User: What surface does this minibinder cover on its target, a bacterial DUF3224 domain-containing protein?

Target: MDLSHPDGTGTVTITGVTIDEAGITYNFEGPIEGYGTAYITQYWRPVDAEKSRGTMEGEARILFDDGTLAASPLRGTFRRDGTSAKLYFTDSVSNGDMNFVSWDVDFIGKNVTVKYFSLNS

Starting binder: MEEKELTLEEALKKLDKEDKFQFFQVVDMAQAYGSIILEITSDYLELEEPNGKIVRYDLKTKEFEVIKEN

This is the structural model for those sequences.
């Protein structure tokens, strides 16, 4: 039985934006199915003149209901399109999980739709 | 073309365990080099390298193909 089905979903919200010369730090938090409450910081570094795409590196902490804490580095890329963005990245969670992750960001609504796909199940 | 509508989920479900791990490595290495993921389909992962070169990682053959030279 495929109890580790390829999709889990979540919704996180933007909780902070810090802008500097080279890029933007974003903070996010919210529930992710199968992982409890996530607290996420990402640094987005544009590679083009319009600052519409680039690399992302970040860190996640996942607090489960029983107080267990998991952690993961995040590594990937972003592409902006107007008031939205698409991210693709990997995580490597301290509990041993490895995932490919897809984010759809709505900057005006400050919401992110999270989809993840297990890469070690 | 019955394969043009495959979702990300369907594309990744077609990979076996070893191919999923290799896919993870391709994404991780692309980020390390500053490549941008443009698209993923059931057949390939398309990347733009920092200098504008575009390549595809074929999910079946596990080889890179150059689509556009820089």
């Amino acid at each position: 039985m495929d109890l580790s089905h390829p999709d889990g979903t979540g919704t996180v919200t933007i909780t902070g934006v810090t802008i500097d010369e080279a890029g933007i730090t974003y903070n996010f938090e919210g529930p992710i199915e199968g992982y409890g409450t996530a607290y996420i910081t990402q640094y987005w570094r544009p590679v083009d003149a319009e600052k519409s795409r680039g690399t992302m590196e970040g860190e996640a902490r996942i607090l489960f209901d029983d107080g267990t804490l998991a952690a993961s580095p995040l590594r990937g890329t972003f592409r902006r399109d107007g008031t939205s963005a698409k991210l693709y990245f990997t995580d490597s969670v301290s509990n041993g999980d490895m995932n490919f992750v897809s984010w759809d960001v709505d900057f005006i609504g400050k919401n992110v739709t999270v989809k993840y796909f297990s890469l070690n199940s | 073309m019955e394969e043009k509508e495959l979702t990300l989920e369907e594309a990744l479900k077609k990979l076996d365990k070893e191919d999923k791990f290799q896919f993870f490595q391709v994404v991780d290495m692309a980020q390390a080099y500053g490549s941008i993921i443009l698209e993923i389909t059931s057949d390939y992962l398309e990347l733009e390298e920092p200098n504008g070169k575009i390549v595809r990682y074929d999910l079946k053959t596990k080889e890179f193909e150059v689509i556009k030279e820089n």

Expert: It covers a stretch of beta strands and nearby loops, where the target's hydrophobic Tyr88, Met98 and Phe100 accompany polar Arg53, Thr77, Arg79 and Thr90. The binder meets it with two helices and two strands. Every structure and binding outcome here is computed, with no measurement behind it.

User: In the binder's helices, Leu12 touches target Phe117 and Lys20 touches target Leu119, while Leu38 hydrogen-bonds through its backbone to target Arg79. What does L12Y+K20R+L38V do?

Expert: Predicted affinity decreases sharply, so the starting design stays the parent, the best so far. The variant has no reliable placement on the target, leaving the cause unclear.

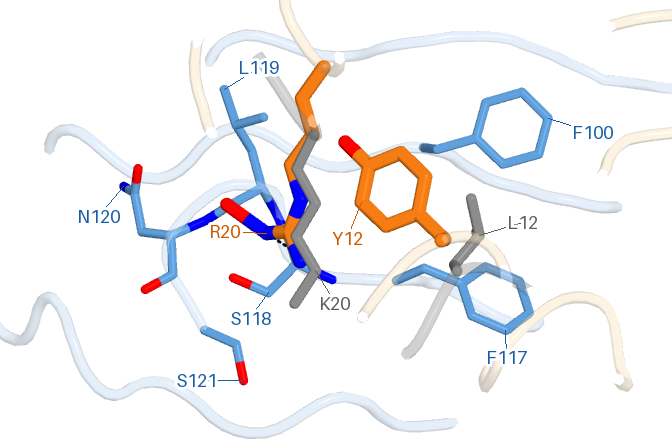
L12Y and K20R near target Phe117 and Leu119, with old side chains gray, new ones orange and target residues blue. The close-ups each come from a single predicted structure, whose polar contacts are dashed; the text counts only contacts that most of the models share.

User: And E9P+Q31W+I37N? Glu9 lies by target Asp7 and Phe117, Gln31 hydrogen-bonds to target Met56's backbone, and Ile37 pairs with target Thr77 while touching Tyr88.

Expert: The predicted loss is large, with no dependable pose. Proline may disturb the first helix, tryptophan may crowd the interface, or asparagine may be too polar for the tyrosine ring.

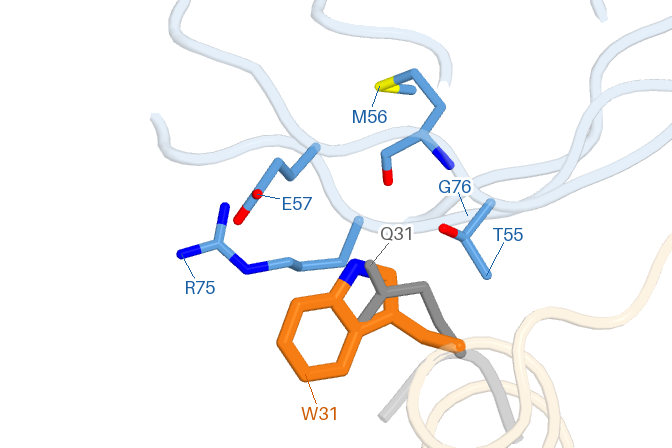
Q31W overlaid on the parent's pose, near target Met56, Arg75 and Gly76.

User: What about G34H+I37S? Loop residue Gly34 grazes target Thr55, and Ile37 rests on target Tyr88.

Expert: This ranks far lower and yields no trustworthy complex. Both polar replacements of Ile37 suggest a need for hydrophobic bulk, though neither comes alone.

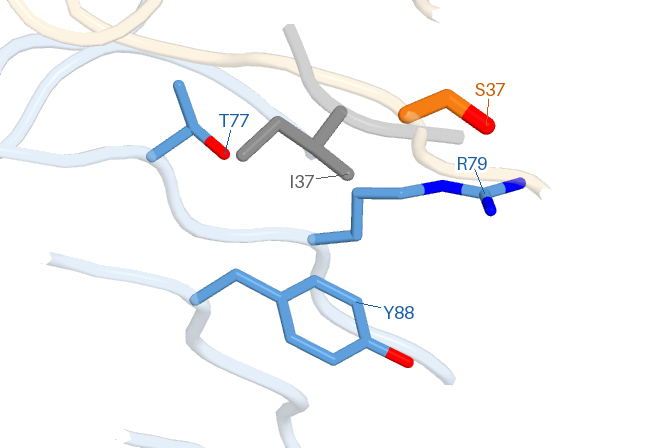
I37S overlaid on the parent's pose, near target Thr77, Arg79 and Tyr88.

User: Glu9 sits near the like charge of target Asp7, and Glu48 forms a salt bridge with target Arg53. How does E9D+E48Q fare?

Expert: Predicted binding is greatly reduced, and the binder's position becomes uncertain. Aspartate keeps the potentially repulsive charge while glutamine removes an attractive one, which may explain it.

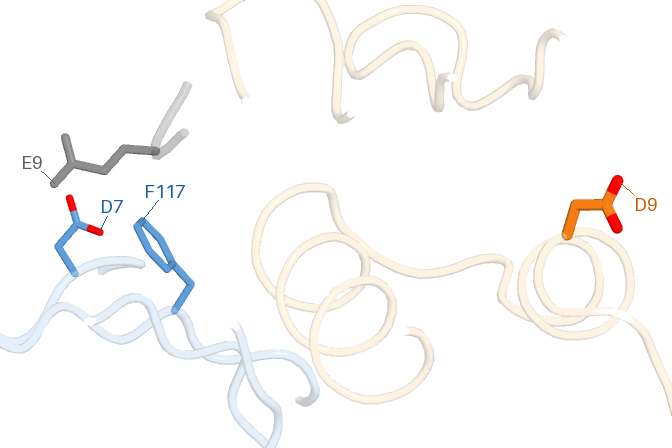
E9D overlaid on the parent's pose, near target Asp7 and Phe117.

User: What of L8M+E9M+I36S? Leu8 and Glu9 touch target Phe117, Leu8 also reaches Phe100, and Ile36 lies among target Val47, Arg53, Gly54, Thr77 and Arg79.

Expert: It is computed to be strongly unfavorable, without a credible pose. Serine probably fills too little of isoleucine's space, but the methionines could also contribute.

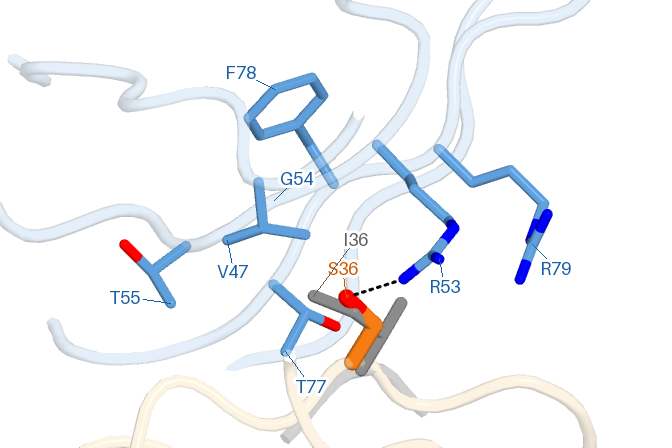
I36S near target Val47, Arg53, Gly54 and Thr77.

User: Besides its hydrogen bond, Gln31 leans on target Arg75 and Gly76, while Ile40 touches target Tyr88. What happens with Q31I+I40V?

Expert: Predicted affinity increases greatly, and this becomes the parent. Ile31 gives up the hydrogen bond but stays against Arg75 and Gly76, and Val40 reaches target Leu3 and Phe100 as well as Tyr88. The binder shifts: its Phe23 trades target Leu119 for Met1, its Glu9 leaves Phe117, and its Phe21 leaves Met98. The pair plausibly allows a snugger hydrophobic fit, though their contributions cannot be separated.

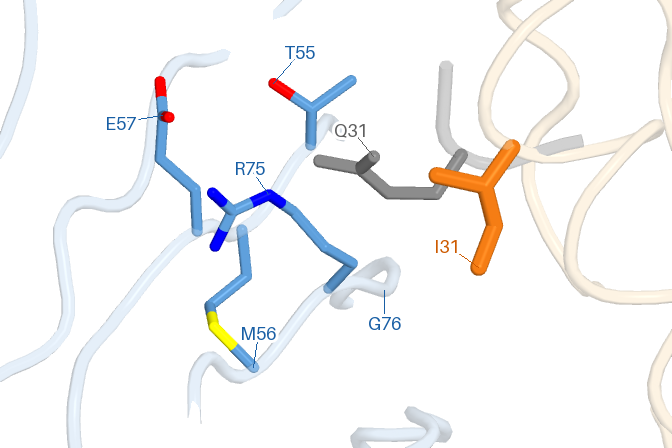
Q31I near target Met56, Arg75 and Gly76.

User: What does F23L+I31V+E48G do? Phe23 contacts target Met1 and Phe100, Ile31 contacts target Arg75 and Gly76, and Glu48 pairs with target Arg53.

Expert: The variant ranks far below the parent and has no reliable pose. Two hydrophobic side chains shrink and a salt bridge becomes impossible, any of which could matter.

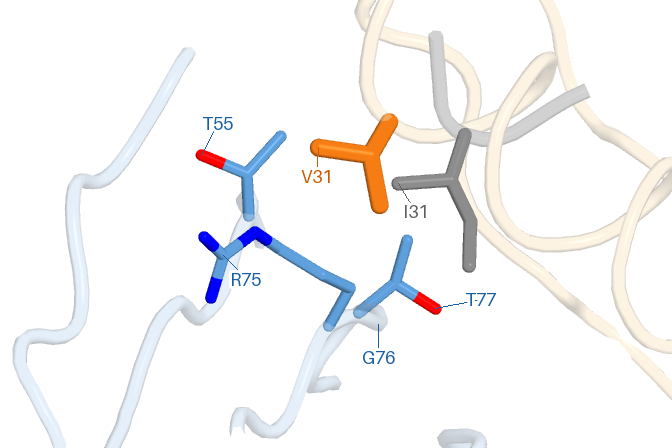
I31V near target Thr55, Arg75 and Gly76.

User: And E39A+E48Q, where Glu39 only brushes target Tyr88 and Glu48 bridges to target Arg53?

Expert: There is a large predicted loss. Ala39 remains marginal to Tyr88, while Gln48 hardly reaches Arg53. The missing salt bridge is the likeliest cause, consistent with the other variants that remove this charge.

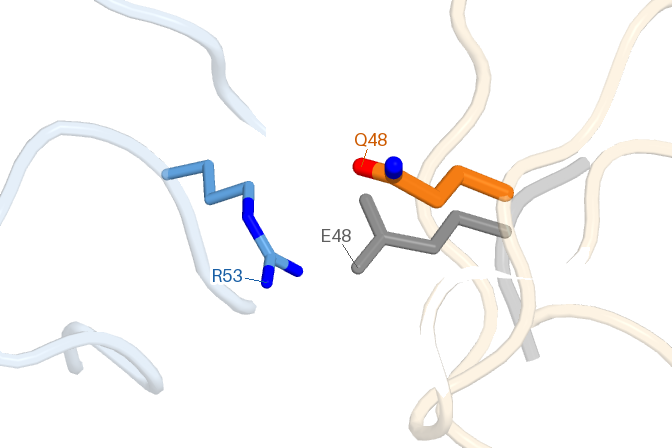
E48Q beside target Arg53.

User: Lys20 touches target Leu119 and hydrogen-bonds to Ser121's backbone. Ile36 lies across target Val47, Arg53, Gly54 and Thr77, and Ser42 skims the target's N-terminus. What about K20P+I36P+S42E?

Expert: Predicted binding is much reduced. In a shifted pose, Pro20 has no lasting contact, Pro36 keeps only Arg53, and Glu42 approaches negatively charged target Asp2. A few contacts appear elsewhere, but proline lacks a backbone NH and probably suits neither the helix nor the strand.

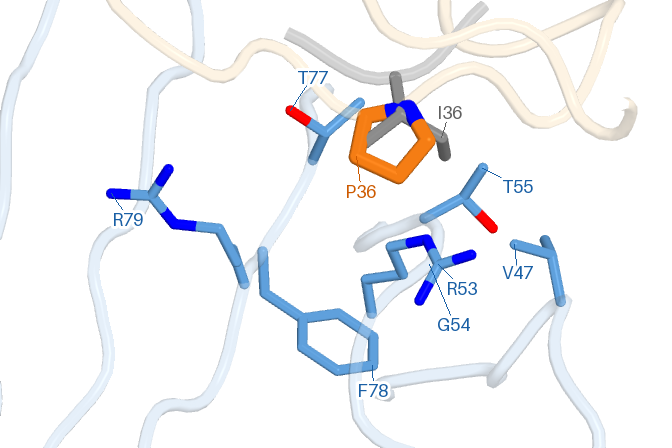
I36P near target Val47, Arg53, Gly54 and Thr77.

User: Asp28 has no steady target contact, and Ser42 only skims target Met1 through Ser4. How does D28E+S42D compare?

Expert: Predicted binding is improved, and both mutations carry forward. Glu28, one carbon longer, reaches and hydrogen-bonds to target Thr90. Asp42 hydrogen-bonds to target Leu3's backbone. These bonds apparently outweigh Asp42's nearness to target Asp2 and the loss of binder Lys20's contact with Leu119.

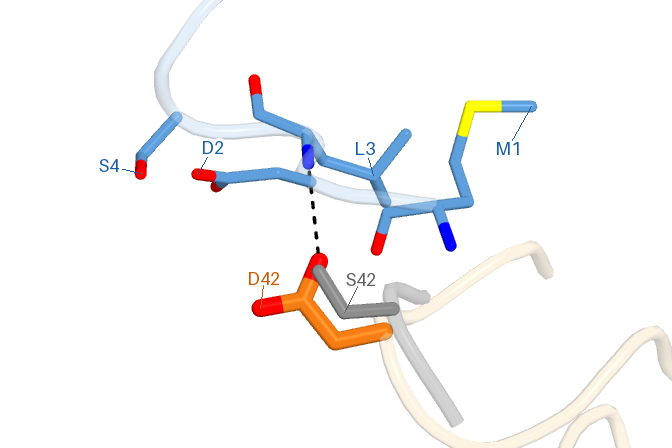
S42D beside target Met1, Asp2, Leu3 and Ser4.

User: What about F21E+V26A+I36L? Phe21 touches target Leu119, Val26 has no regular partner, and Ile36 contacts target Val47, Arg53, Gly54 and Thr77.

Expert: This ranks higher and becomes the parent. Glu21 scarcely meets Leu119, and Ala26 stays clear of the target. Leu36 exchanges Val47 for target Thr55 and keeps the rest. Branching farther from the backbone may suit this patch, though the gain belongs to the three mutations together.

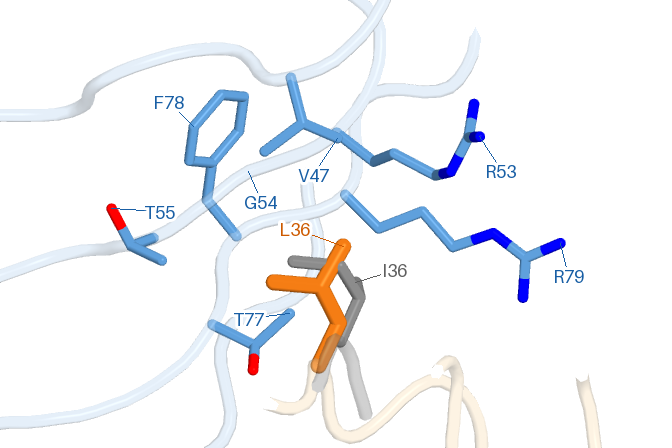
I36L near target Val47, Arg53, Thr55 and Thr77.

User: Lys20 now touches target Met1, forms a salt bridge with Asp7, and hydrogen-bonds to Ser121 and Ser118's backbone. Glu28 bonds to target Thr90. What does K20L+E28I do?

Expert: Predicted affinity decreases steeply. Leu20 lies against target Met1 and Leu119, while Ile28 only grazes Thr90 and Met98. Neither side chain can make the original polar bonds, and hydrophobic contact seems a poor substitute.

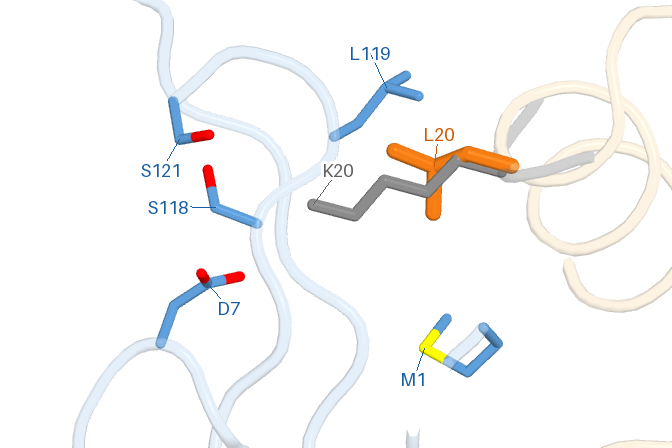
K20L near target Met1, Asp7, Ser118, Leu119 and Ser121.

User: And L38F+E39F? Leu38 makes a backbone hydrogen bond to target Arg79, and Glu39 brushes target Tyr88.

Expert: The pair is computed to be highly unfavorable. Phe39 rests on Arg79, but Phe38 loses the backbone bond. The binder moves, separating its Glu28 from target Thr90 and its Val40 from target Leu3. The rings may be too bulky for the strands to stay paired.

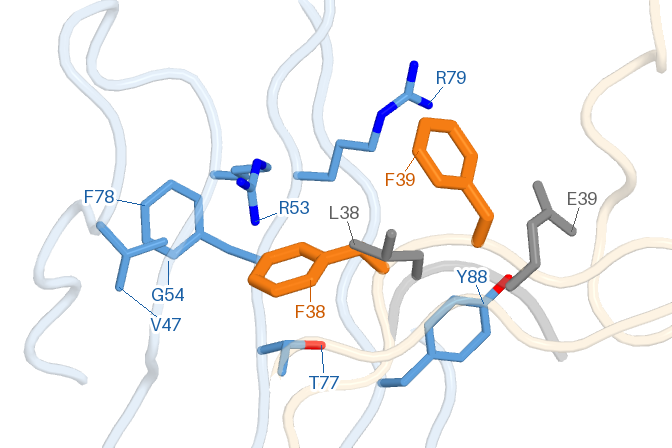
L38F and E39F near target Arg53, Thr77, Arg79 and Tyr88.

User: Leu36 spans target Arg53, Gly54, Thr55 and Thr77, while Asp42 bonds to target Leu3 near Asp2. What happens with L36I+D42N?

Expert: The result is a predicted loss. Asn42 keeps the Leu3 bond and adds one to Asp2, which looks helpful. Ile36 regains target Val47 but loses Arg53 and Thr55, so it is the likelier cause, in line with the earlier hint favoring leucine.

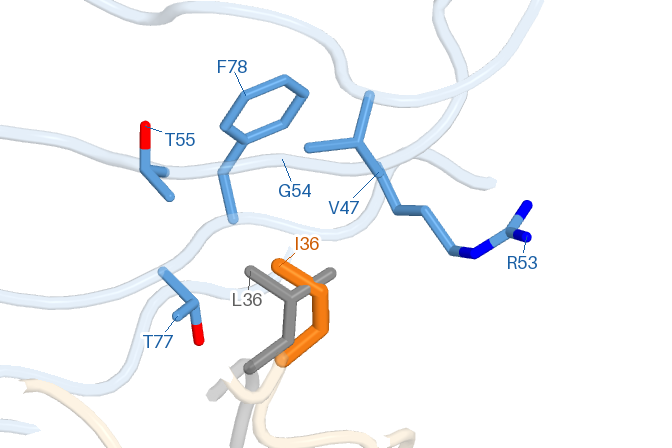
L36I near target Val47, Arg53, Thr55 and Thr77.

User: What of K20I+L36A, with Lys20 bonded to target Asp7, Ser118 and Ser121, and Leu36 on the patch around target Gly54?

Expert: It ranks far lower, with no dependable placement. Isoleucine cannot make lysine's polar bonds, and alanine probably leaves the patch underfilled.

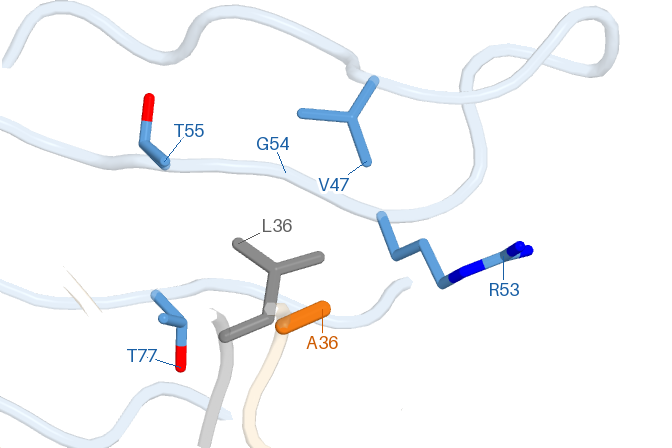
L36A near target Arg53, Gly54, Thr55 and Thr77.

User: And K20I+F24L? Lys20 has those same partners, and Phe24 lies against target Thr90, Met98, Asn99, Phe100 and Leu119.

Expert: Predicted binding is severely reduced, and no convincing pose emerges. Leucine may cover less than the ring does, but losing Lys20 could explain the result by itself.

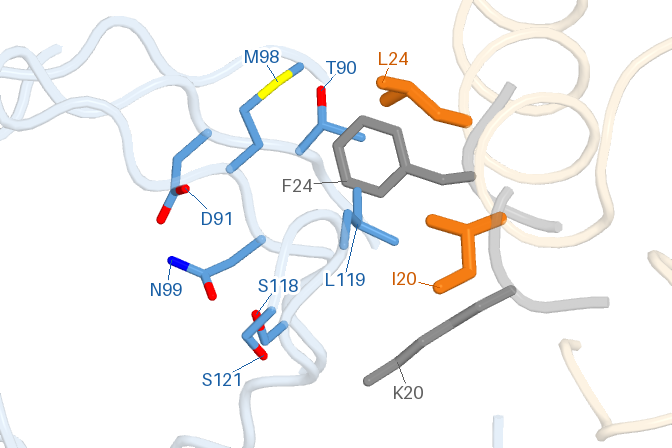
F24L and K20I near target Thr90, Met98, Ser118 and Leu119.

User: Which design is best overall, and what does this target want?

Expert: The best carries F21E+V26A+D28E+Q31I+I36L+I40V+S42D. It ranks far above the start and has a confidently predicted interface.

Final binder: MEEKELTLEEALKKLDKEDKEQFFQAVEMAIAYGSLILEVTDDYLELEEPNGKIVRYDLKTKEFEVIKEN

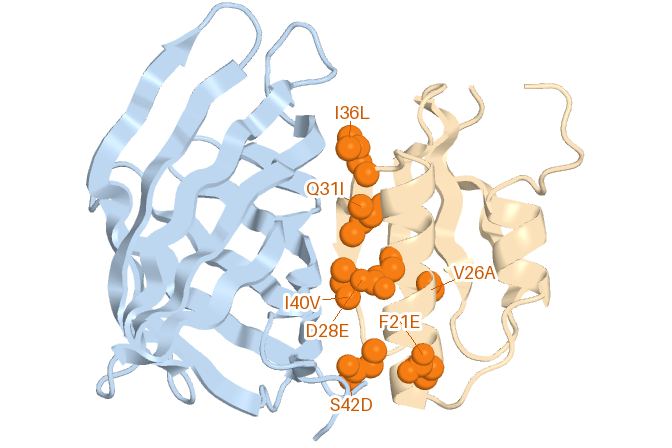
The whole final complex, with the target pale blue, the binder pale orange and side chains that differ from the start as orange spheres.

The predictions favor a hydrophobic center. On the binder's second helix, aromatic Phe23 and Phe24, with Val27, cover target Phe100, and Ile31 lies against target Arg75 and Gly76. On its first strand, Leu36 fills the patch around target Gly54, Ile37 and Leu38 make backbone bonds to target Thr77 and Arg79, and a compact Val40 fits among target Leu3, Tyr88 and Phe100.

Around that center, they favor polar anchors on the binder: positive Lys20 for target Asp7, Ser118 and Ser121, negative Glu48 for target Arg53, Glu28 long enough to reach target Thr90, and Asp42 bonded to target Leu3's backbone.

Because the mutations come in groups, single-position preferences remain inferences. The predictions argue against removing the charge at binder position 20 or 48, placing a tiny residue at 36 or a polar one at 37, adding rings at both 38 and 39, or putting proline into the contacting helices and strand.